Target, an EthD family reductase from Sphingobium sp.: MMLKIMSMLKRNDDMTLDEFRKWAQLRHPRIAAEIPGLVAYKVNVCLTDDPARPYDAVNELWFESDAARVHGFAAKAGRDAAADVAAHCRTRTHLLVAELEVIRGPR

Starting binder, a nanobody (VHH) of 115 residues: EVQLVESGGGLVQTGDSLRLSCAASGSTFDVLLWAWFRQAPGKQRELVARVAGSGATDYADFAKVRFTISRDTAKQTVYLQMSSLRPEDTAVYYCAVMTLSGTYWGQGTQVTVSS

A model of the two together, with the target as the first chain:
């Protein structure tokens, strides 16, 4: 069963939002895309900078199953991704979610 | 949730050794990595050393020879043994635990190395 994860990130205090966006969009995905069992991955960086907000990005990850998620993060690629996030972000929080489509999306 | 308490920092002289400790409380069964990071004033946070649940370790280049990460699983504690300390090692050292649900940080411990 496919499993969806929300990954919520807040950048380190010494980064600008622009630096964070470049890392999140151009550098980190090369590492995270190698996680075994990851079948879809969307990066959503905030449009505006507000220091009071708890997060700068809320990313979406889909795994083949919960077992695949556990295995994928425990593998070297998953550990490397977690460490790369820790190097750039003071906050990394994952939520496993059940999606309910109330209104069909714009596509 | 995991709570982390670092200890062992302080003021030492060039060439001294120092052992940092990080005690974890709470559930650690889903931990991917234990790690030490450091941050000097005006610099970005950088990885020092990490250890996986398997026991596999990895080190930043500057730490490979002089620093050793280890775990005591019975005490849920991670250590960083630092030797041959230099003024450029001066930083706040942070313990981090990366789990399936998120990353947890200690408050940091200051290490100051005088010449």
């Amino acid at each position: 069963m496919m499993l969806k994860i929300m990954s919520m990130l807040k950048r380190n205090d010494d980064m600008t939002l622009d630096e964070f966006r470049k890392w999140a969009q151009l550098r980190h995905p090369r590492i995270a895309a190698e996680i075994p069992g990851l079948v879809a991955y969307k990066v959503n960086v905030c449009l505006t900078d507000d220091p009071a907000r708890p997060y700068d990005a809320v990313n979406e990850l889909w795994f083949e199953s919960d077992a695949a998620r556990v295995h994928g993060f425990a593998a070297k690629a998953g550990r490397d991704a977690a460490a790369d996030v820790a190097a750039h972000c003071r906050t990394r929080t994952h939520l496993l979610v059940a999606e309910l489509e109330v209104i069909r999306g714009p596509r | 949730e995991v709570q982390l308490v670092e200890s062992g920092g302080g003021l030492v002289q060039t060439g001294d050794s120092l052992r940092l400790s990080c005690a974890a409380s709470g559930s650690t069964f889903d931990v991917l990595l234990w790690a030490w990071f450091r941050q000097a004033p005006g610099k970005q946070r950088e990885l020092v050393a990490r250890v996986a649940g398997s026991g596999a370790t990895d080190y930043a280049d500057f730490a490979k020879v002089r620093f050793t990460i280890s775990r005591d699983t019975a005490k849920q504690t991670v250590y960083l043994q630092m030797s041959s300390l230099r003024p450029e090692d001066t930083a706040v050292y942070y313990c981090a635990v990366m789990t399936l649900s998120g990353t947890y940080w200690g408050q940091g411990t200051q290490v100051t190395v005088s010449s």

Residues are numbered sequentially along each chain, so binder positions do not follow an antibody numbering scheme. The site on the target has a helical part (Arg69, Phe73, Lys76, Arg79, Asp80, Ala82, Ala83, Ala86, Ala87 and His88) and a strand part (Ile5, Arg90, Arg92, Thr93, His94 and Leu96), with Asn12, Asp14 and Cys89 in loops.

All structures and binding changes described here are predictions of a computational model, not measurements. Each variant is compared with the baseline, the best design up to that point. The first baseline is the starting nanobody, which the model cannot place reliably on the target.

## Variant 1: Gly102Tyr

Gly102Tyr, in CDR3, makes the nanobody more likely to bind, by the model. The new tyrosine rests against target Thr93 in the strand part of the site. Because the starting pose is uncertain, there are no earlier contacts to compare. Glycine has no side chain and leaves a loop very flexible, so replacing it may both add contact surface and steady CDR3. This variant becomes the baseline.

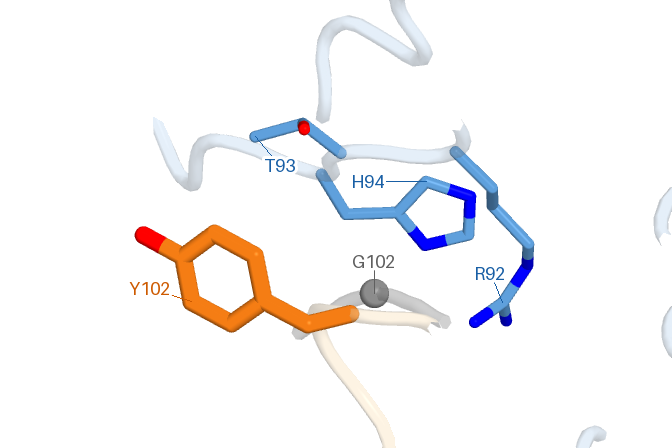
Gly102Tyr beside target Arg92, Thr93 and His94, with the old residue in gray, the new side chain in orange and target residues in blue. Here and below, any dashes link polar atoms that lie close in one sampled model; a bond that most other predictions lack is treated as absent in the text.

## Variant 2: Ala52Phe

With Ala52Phe in CDR2, predicted affinity falls sharply. In the baseline, the alanine's methyl group lies against target Arg79. With phenylalanine there, the model no longer finds a dependable binding arrangement. A plausible reading is that the space beside Arg79 is too tight for a rigid ring, although no new contacts are available to confirm it. Ala52 is retained.

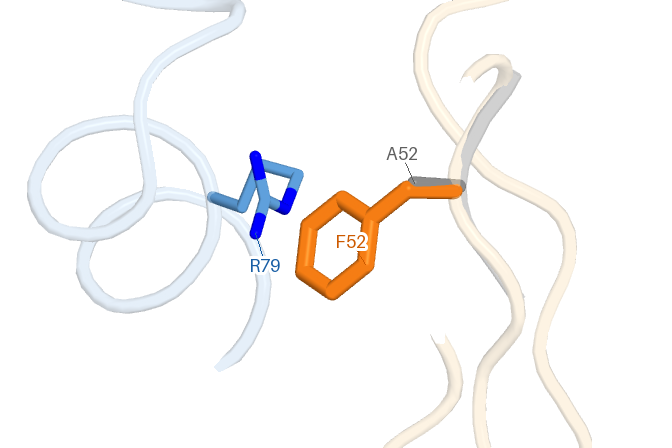
Ala52Phe near target Arg79, with the variant laid onto the earlier design's pose.

## Variant 3: Arg50Leu

Arg50Leu, also in CDR2, produces a large rise in predicted affinity. The arginine had formed a salt bridge with target Asp80, lain against target Arg79 and hydrogen-bonded to its backbone, but it had also held a positive charge close to target Lys76. Leucine gives up the polar bonds and only grazes target Arg79 and Ala83.

New contacts appear elsewhere. Binder Phe37 settles against target Ala83, binder Asp58 forms a salt bridge with target Lys76, and binder Leu100 gains a backbone hydrogen bond with target Arg92. The benefit probably comes from removing a long, positive side chain from an already positive patch, which lets the rest of the binder seat better. Even a residue that makes a salt bridge can be worth replacing. Leu50 joins Tyr102 in the baseline.

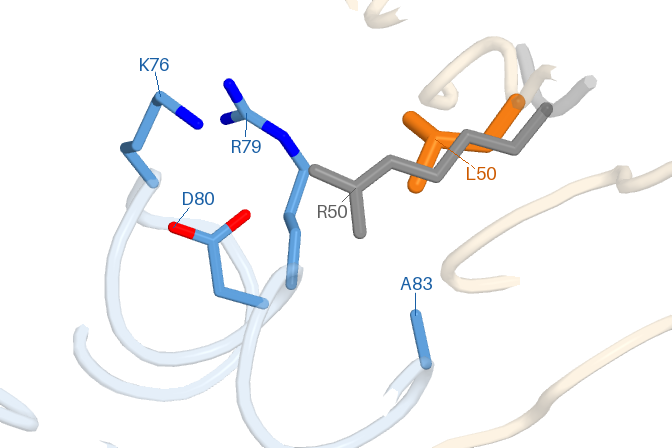
Arg50Leu with target Lys76, Arg79, Asp80 and Ala83.

## Variant 4: Leu100Phe

Predicted affinity rises with Leu100Phe in CDR3. Leucine had contacted target Val70 and Phe73. Phenylalanine keeps Phe73, leaves Val70 and reaches target Ile5, Arg69, His94 and Leu96, while the backbone hydrogen bonds with Arg92 and His94 persist. The broader aromatic side chain appears to fill a largely hydrophobic pocket between the helical and strand parts of the site more completely.

Elsewhere, binder Asp58 comes to lie against target Lys76 and binder Thr103 gains a hydrogen bond to target Arg92, while binder Leu32 loses contact with target Phe73 and Ala74. Phe100 is carried forward with Leu50 and Tyr102.

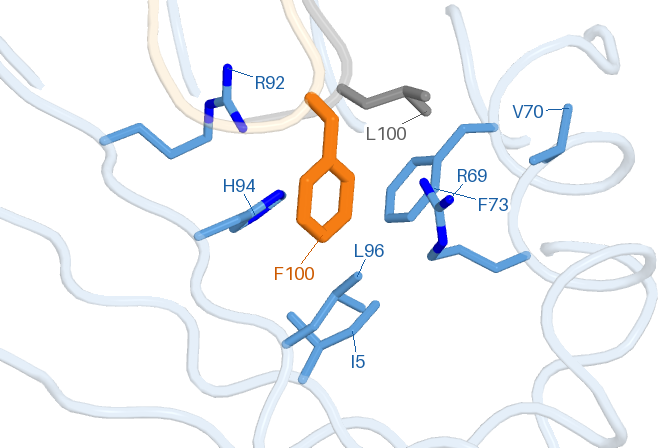
Leu100Phe among target Ile5, Arg69, Val70, Phe73, Arg92, His94 and Leu96.

## Variant 5: Ala56Trp

The CDR2 edit Ala56Trp leaves the binder far less likely to bind, by the model. Alanine had only brushed target Arg79, whereas tryptophan lies against both Arg79 and Lys76. At the same time, binder Asp58 loses its contact with Lys76 and the salt bridge it makes with Arg79 in the baseline. The bulky ring seems to compete with Asp58 for these target side chains, displacing a charge pairing that is worth more than the added surface. The edit is dropped.

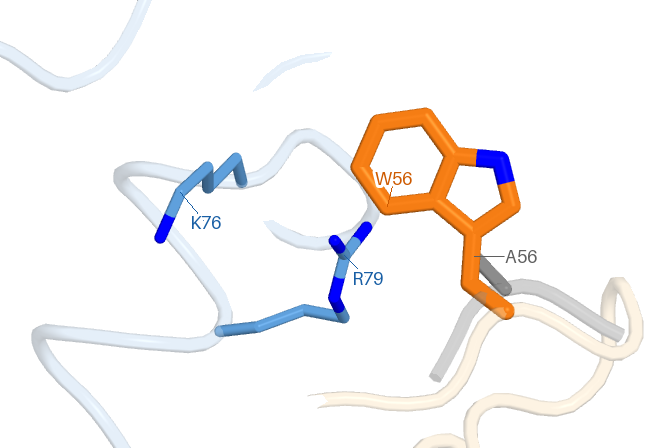
Ala56Trp next to target Lys76 and Arg79.

## Variant 6: Phe100Glu

Predicted affinity falls when CDR3 carries Phe100Glu. Glutamate forms a salt bridge with target Arg69, but the ring's packing with Ile5, Arg69, Phe73, His94 and Leu96 is lost, as are this position's backbone hydrogen bonds with Arg92 and His94. The pocket appears to reward nonpolar bulk more than a charge matched to its arginine, consistent with the gain from leucine to phenylalanine. The baseline keeps Phe100.

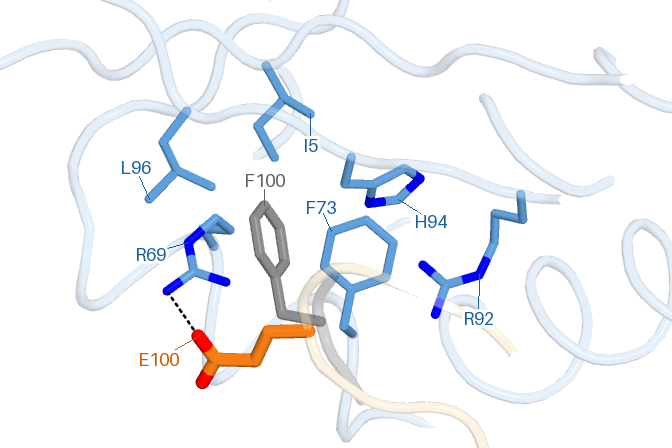
Phe100Glu with target Ile5, Arg69, Phe73, Arg92, His94 and Leu96.

## Variant 7: Thr99Ser

Thr99Ser, in CDR3, leaves predicted affinity about the same. Both residues make a backbone hydrogen bond with target Arg92, and neither side chain packs against the target. The methyl group that distinguishes threonine from serine therefore seems to add little. Thr99 stays.

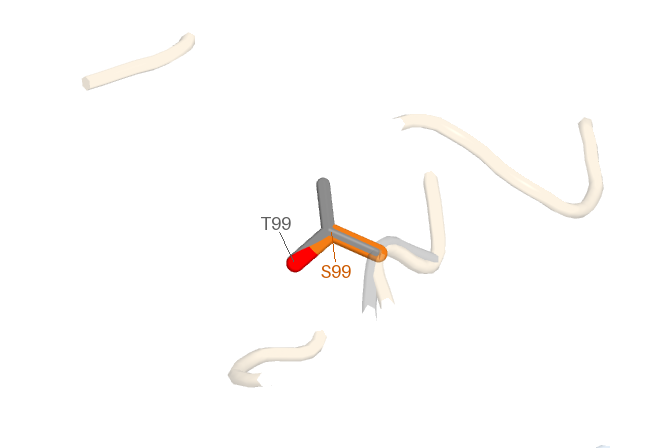
Thr99Ser, with no target residue close enough to be drawn.

## Variant 8: Tyr102Glu

By the model, Tyr102Glu is about as likely to bind as the baseline. Glutamate preserves the tyrosine's backbone hydrogen bond with target Arg92 and its contact with target Thr93, and it adds a hydrogen bond to Thr93. An aromatic ring is evidently not required at this CDR3 position. The earlier gain over glycine may instead reflect having a side chain that reaches Thr93, or a less flexible backbone. Tyr102 remains in the baseline.

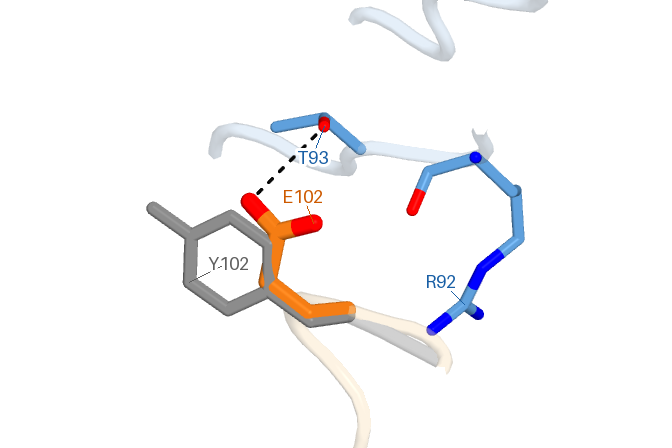
Tyr102Glu beside target Arg92 and Thr93.

## Variant 9: Leu33Gly

Leu33Gly in CDR1 has little effect on predicted affinity. Leucine had leaned on target Arg79, and glycine makes no consistent contact with the target. Meanwhile, the neighboring binder residue Leu32 regains its contact with target Phe73. Either the Leu33 contact contributes little or this adjustment makes up for it. The edit is not adopted.

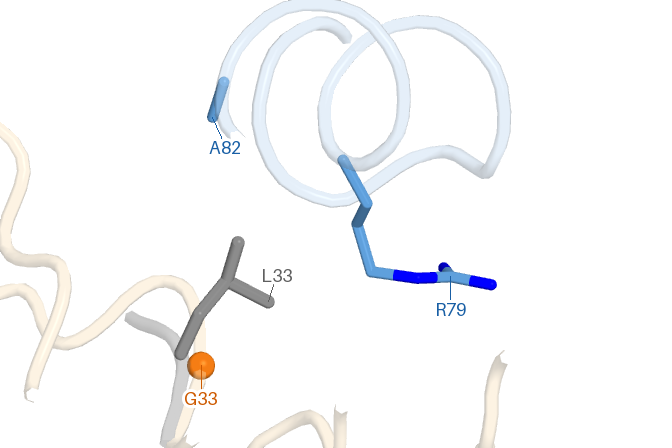
Leu33Gly near target Arg79 and Ala82.

## Variant 10: Ala56Gln

Predicted affinity holds steady with Ala56Gln in CDR2. Glutamine turns the alanine's marginal touch on target Arg79 into fuller contact, and binder Asp58 keeps its interactions. A slender, flexible side chain apparently fits where tryptophan is disruptive, but the extra contact brings no clear benefit. The baseline retains Ala56.

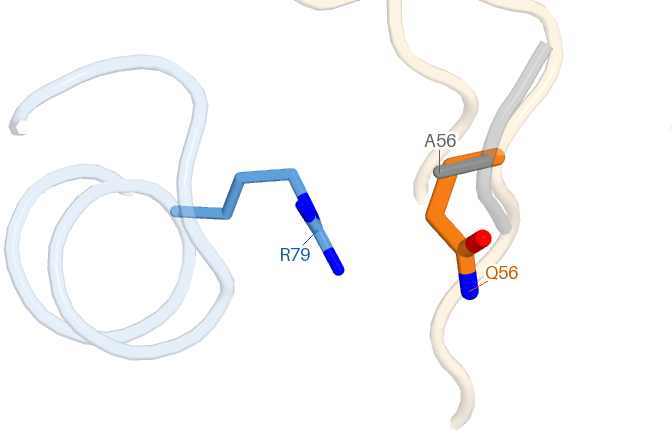
Ala56Gln next to target Arg79.

## Variant 11: Ser101Tyr

The CDR3 variant Ser101Tyr is neither more nor less likely to bind, by the model. Serine and tyrosine make the same backbone-to-backbone hydrogen bond with target His94, and the ring adds no contact. This position seems to engage the target strand through its main chain, leaving room for a much larger side chain without rewarding it. Ser101 is kept.

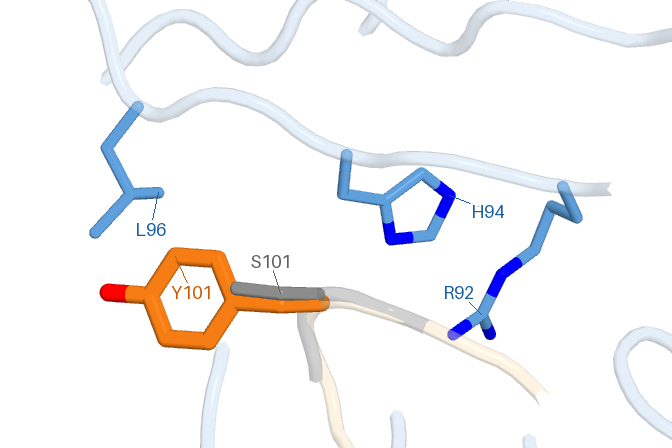
Ser101Tyr alongside target Arg92, His94 and Leu96.

## Variant 12: Ser101Gln

With Ser101Gln, predicted affinity is essentially unchanged. The main-chain bond with target His94 persists, and a backbone hydrogen bond with target Arg92 appears without a discernible gain. The similar results for serine, tyrosine and glutamine support the view that side-chain identity matters little here. The baseline is unaltered.

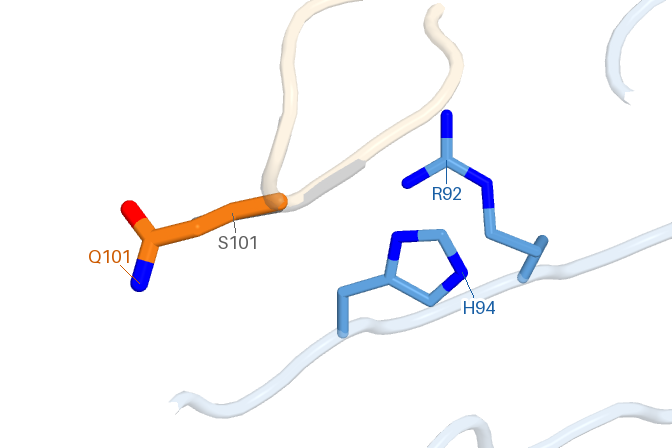
Ser101Gln alongside target Arg92 and His94.

## Variant 13: Thr103Ala

Thr103Ala, in CDR3, makes no appreciable difference to predicted affinity. Threonine had hydrogen-bonded to target Arg92, whereas alanine, which lacks the hydroxyl group, makes only glancing contact. That bond appears dispensable, perhaps because binder residues 99, 100 and 102 still hold Arg92 through backbone hydrogen bonds. Thr103 stays.

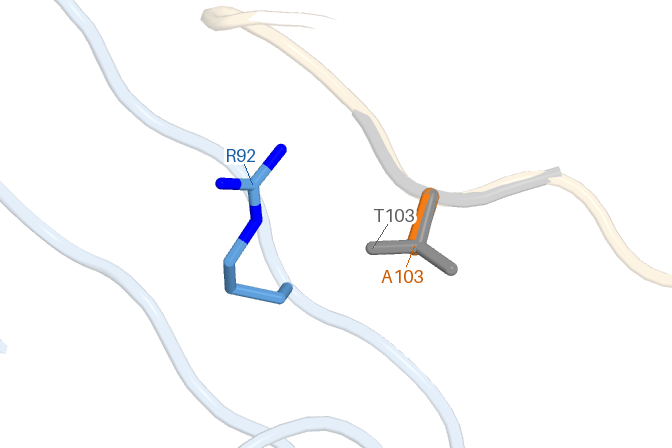
Thr103Ala beside target Arg92.

## Variant 14: Leu33Ala

By the model, the likelihood of binding stays level with Leu33Ala in CDR1. The shorter side chain loses the contact with target Arg79 and finds no lasting replacement. Binder Leu32 returns to target Phe73, as it does with glycine at position 33, and binder Ser101 gains a backbone hydrogen bond with target Arg92. Both truncations suggest that the interface can do without the leucine, but neither improves on it, so Leu33 remains.

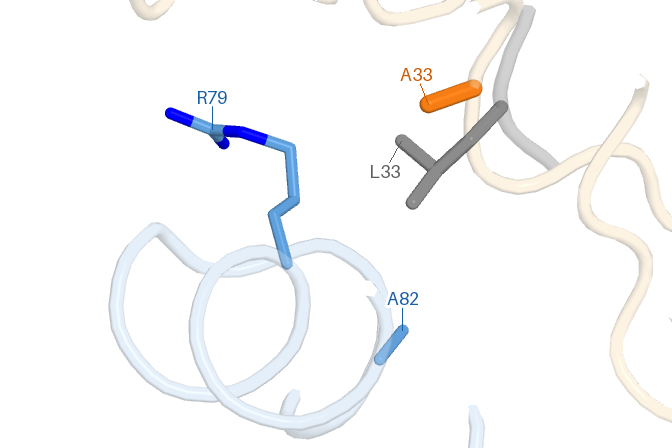
Leu33Ala near target Arg79 and Ala82.

## Variant 15: Thr99Trp

Thr99Trp in CDR3 causes a steep fall in predicted affinity. Position 99 keeps its backbone hydrogen bond with target Arg92, and the ring gains no target contact. Binder Tyr102 loses its own backbone bond with Arg92, while binder Leu32 picks up target Phe73. These modest changes do not fully explain so large a drop. Since serine is tolerated, one possibility is that tryptophan crowds the binder's own loop and distorts how CDR3 meets the strand. The edit is discarded.

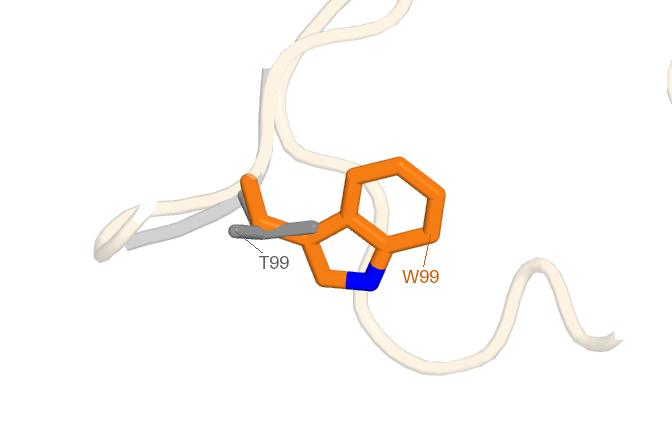
Thr99Trp, shown without target residues because none is close enough to be drawn.

## Variant 16: Asp58Glu

Asp58Glu, in CDR2, gives about the same predicted affinity as the baseline. Aspartate lies against target Lys76 and forms a salt bridge with target Arg79, while sitting near the like charge of target Asp80. The longer glutamate keeps all of this, including the unfavorable neighbor, and adds a salt bridge with Lys76. Either acid appears to serve, and the added bridge may be offset by the cost of ordering a more flexible side chain. Asp58 is retained.

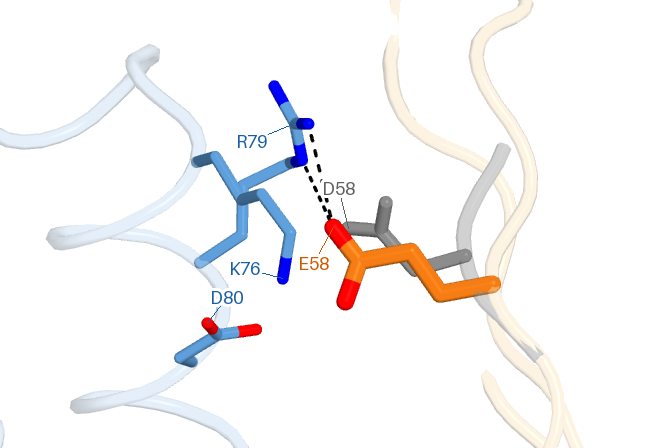
Asp58Glu with target Lys76, Arg79 and Asp80.

## Final design and target preferences

The best design is variant 4, which carries Arg50Leu + Leu100Phe + Gly102Tyr. By the model it is far more likely to bind than the starting nanobody, and its interface is predicted with confidence.

Final sequence: EVQLVESGGGLVQTGDSLRLSCAASGSTFDVLLWAWFRQAPGKQRELVALVAGSGATDYADFAKVRFTISRDTAKQTVYLQMSSLRPEDTAVYYCAVMTFSYTYWGQGTQVTVSS

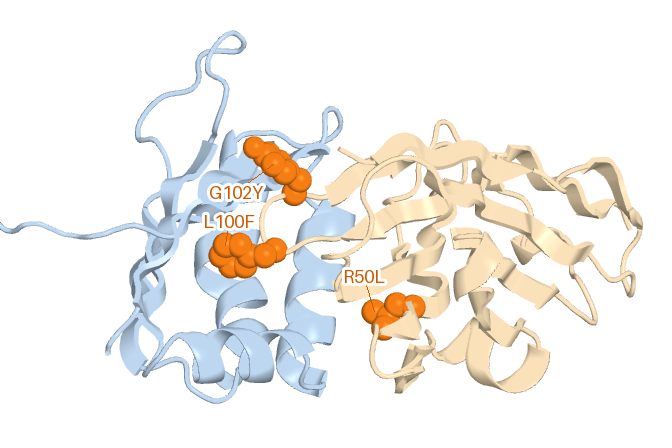
The whole final complex, with the target in pale blue, the binder in pale orange and the side chains that differ from the start as orange spheres.

The predictions favor a binder whose CDR3 follows the target strand at Arg92 to His94, held by backbone hydrogen bonds from positions 99 to 102. Position 100 does best with phenylalanine, which fills the pocket lined by target Ile5, Arg69, Phe73, His94 and Leu96. Position 102 accepts tyrosine or glutamate against target Thr93, and position 99 suits a small residue such as threonine or serine. Binder positions 33, 101 and 103 tolerate the substitutions tried.

On the helical side, the predictions favor neutral leucine over arginine at binder position 50, a small residue at 52, and either acid at 58 facing target Lys76 and Arg79. Binder framework residues Phe37, Leu47 and Trp105 cover the target patch of Ala83, Ala86 and Ala87, and Met98 in CDR3 meets target Ala82. Binder Gln39 hydrogen-bonds to target Asp14, and binder Arg45 to the backbone of target Ala86. These supporting positions are not varied, so their individual value is untested.

The predictions argue against a positive charge at binder position 50, an acid in place of the ring at 100, glycine at 102, and bulky aromatic side chains at 52, 56 or 99.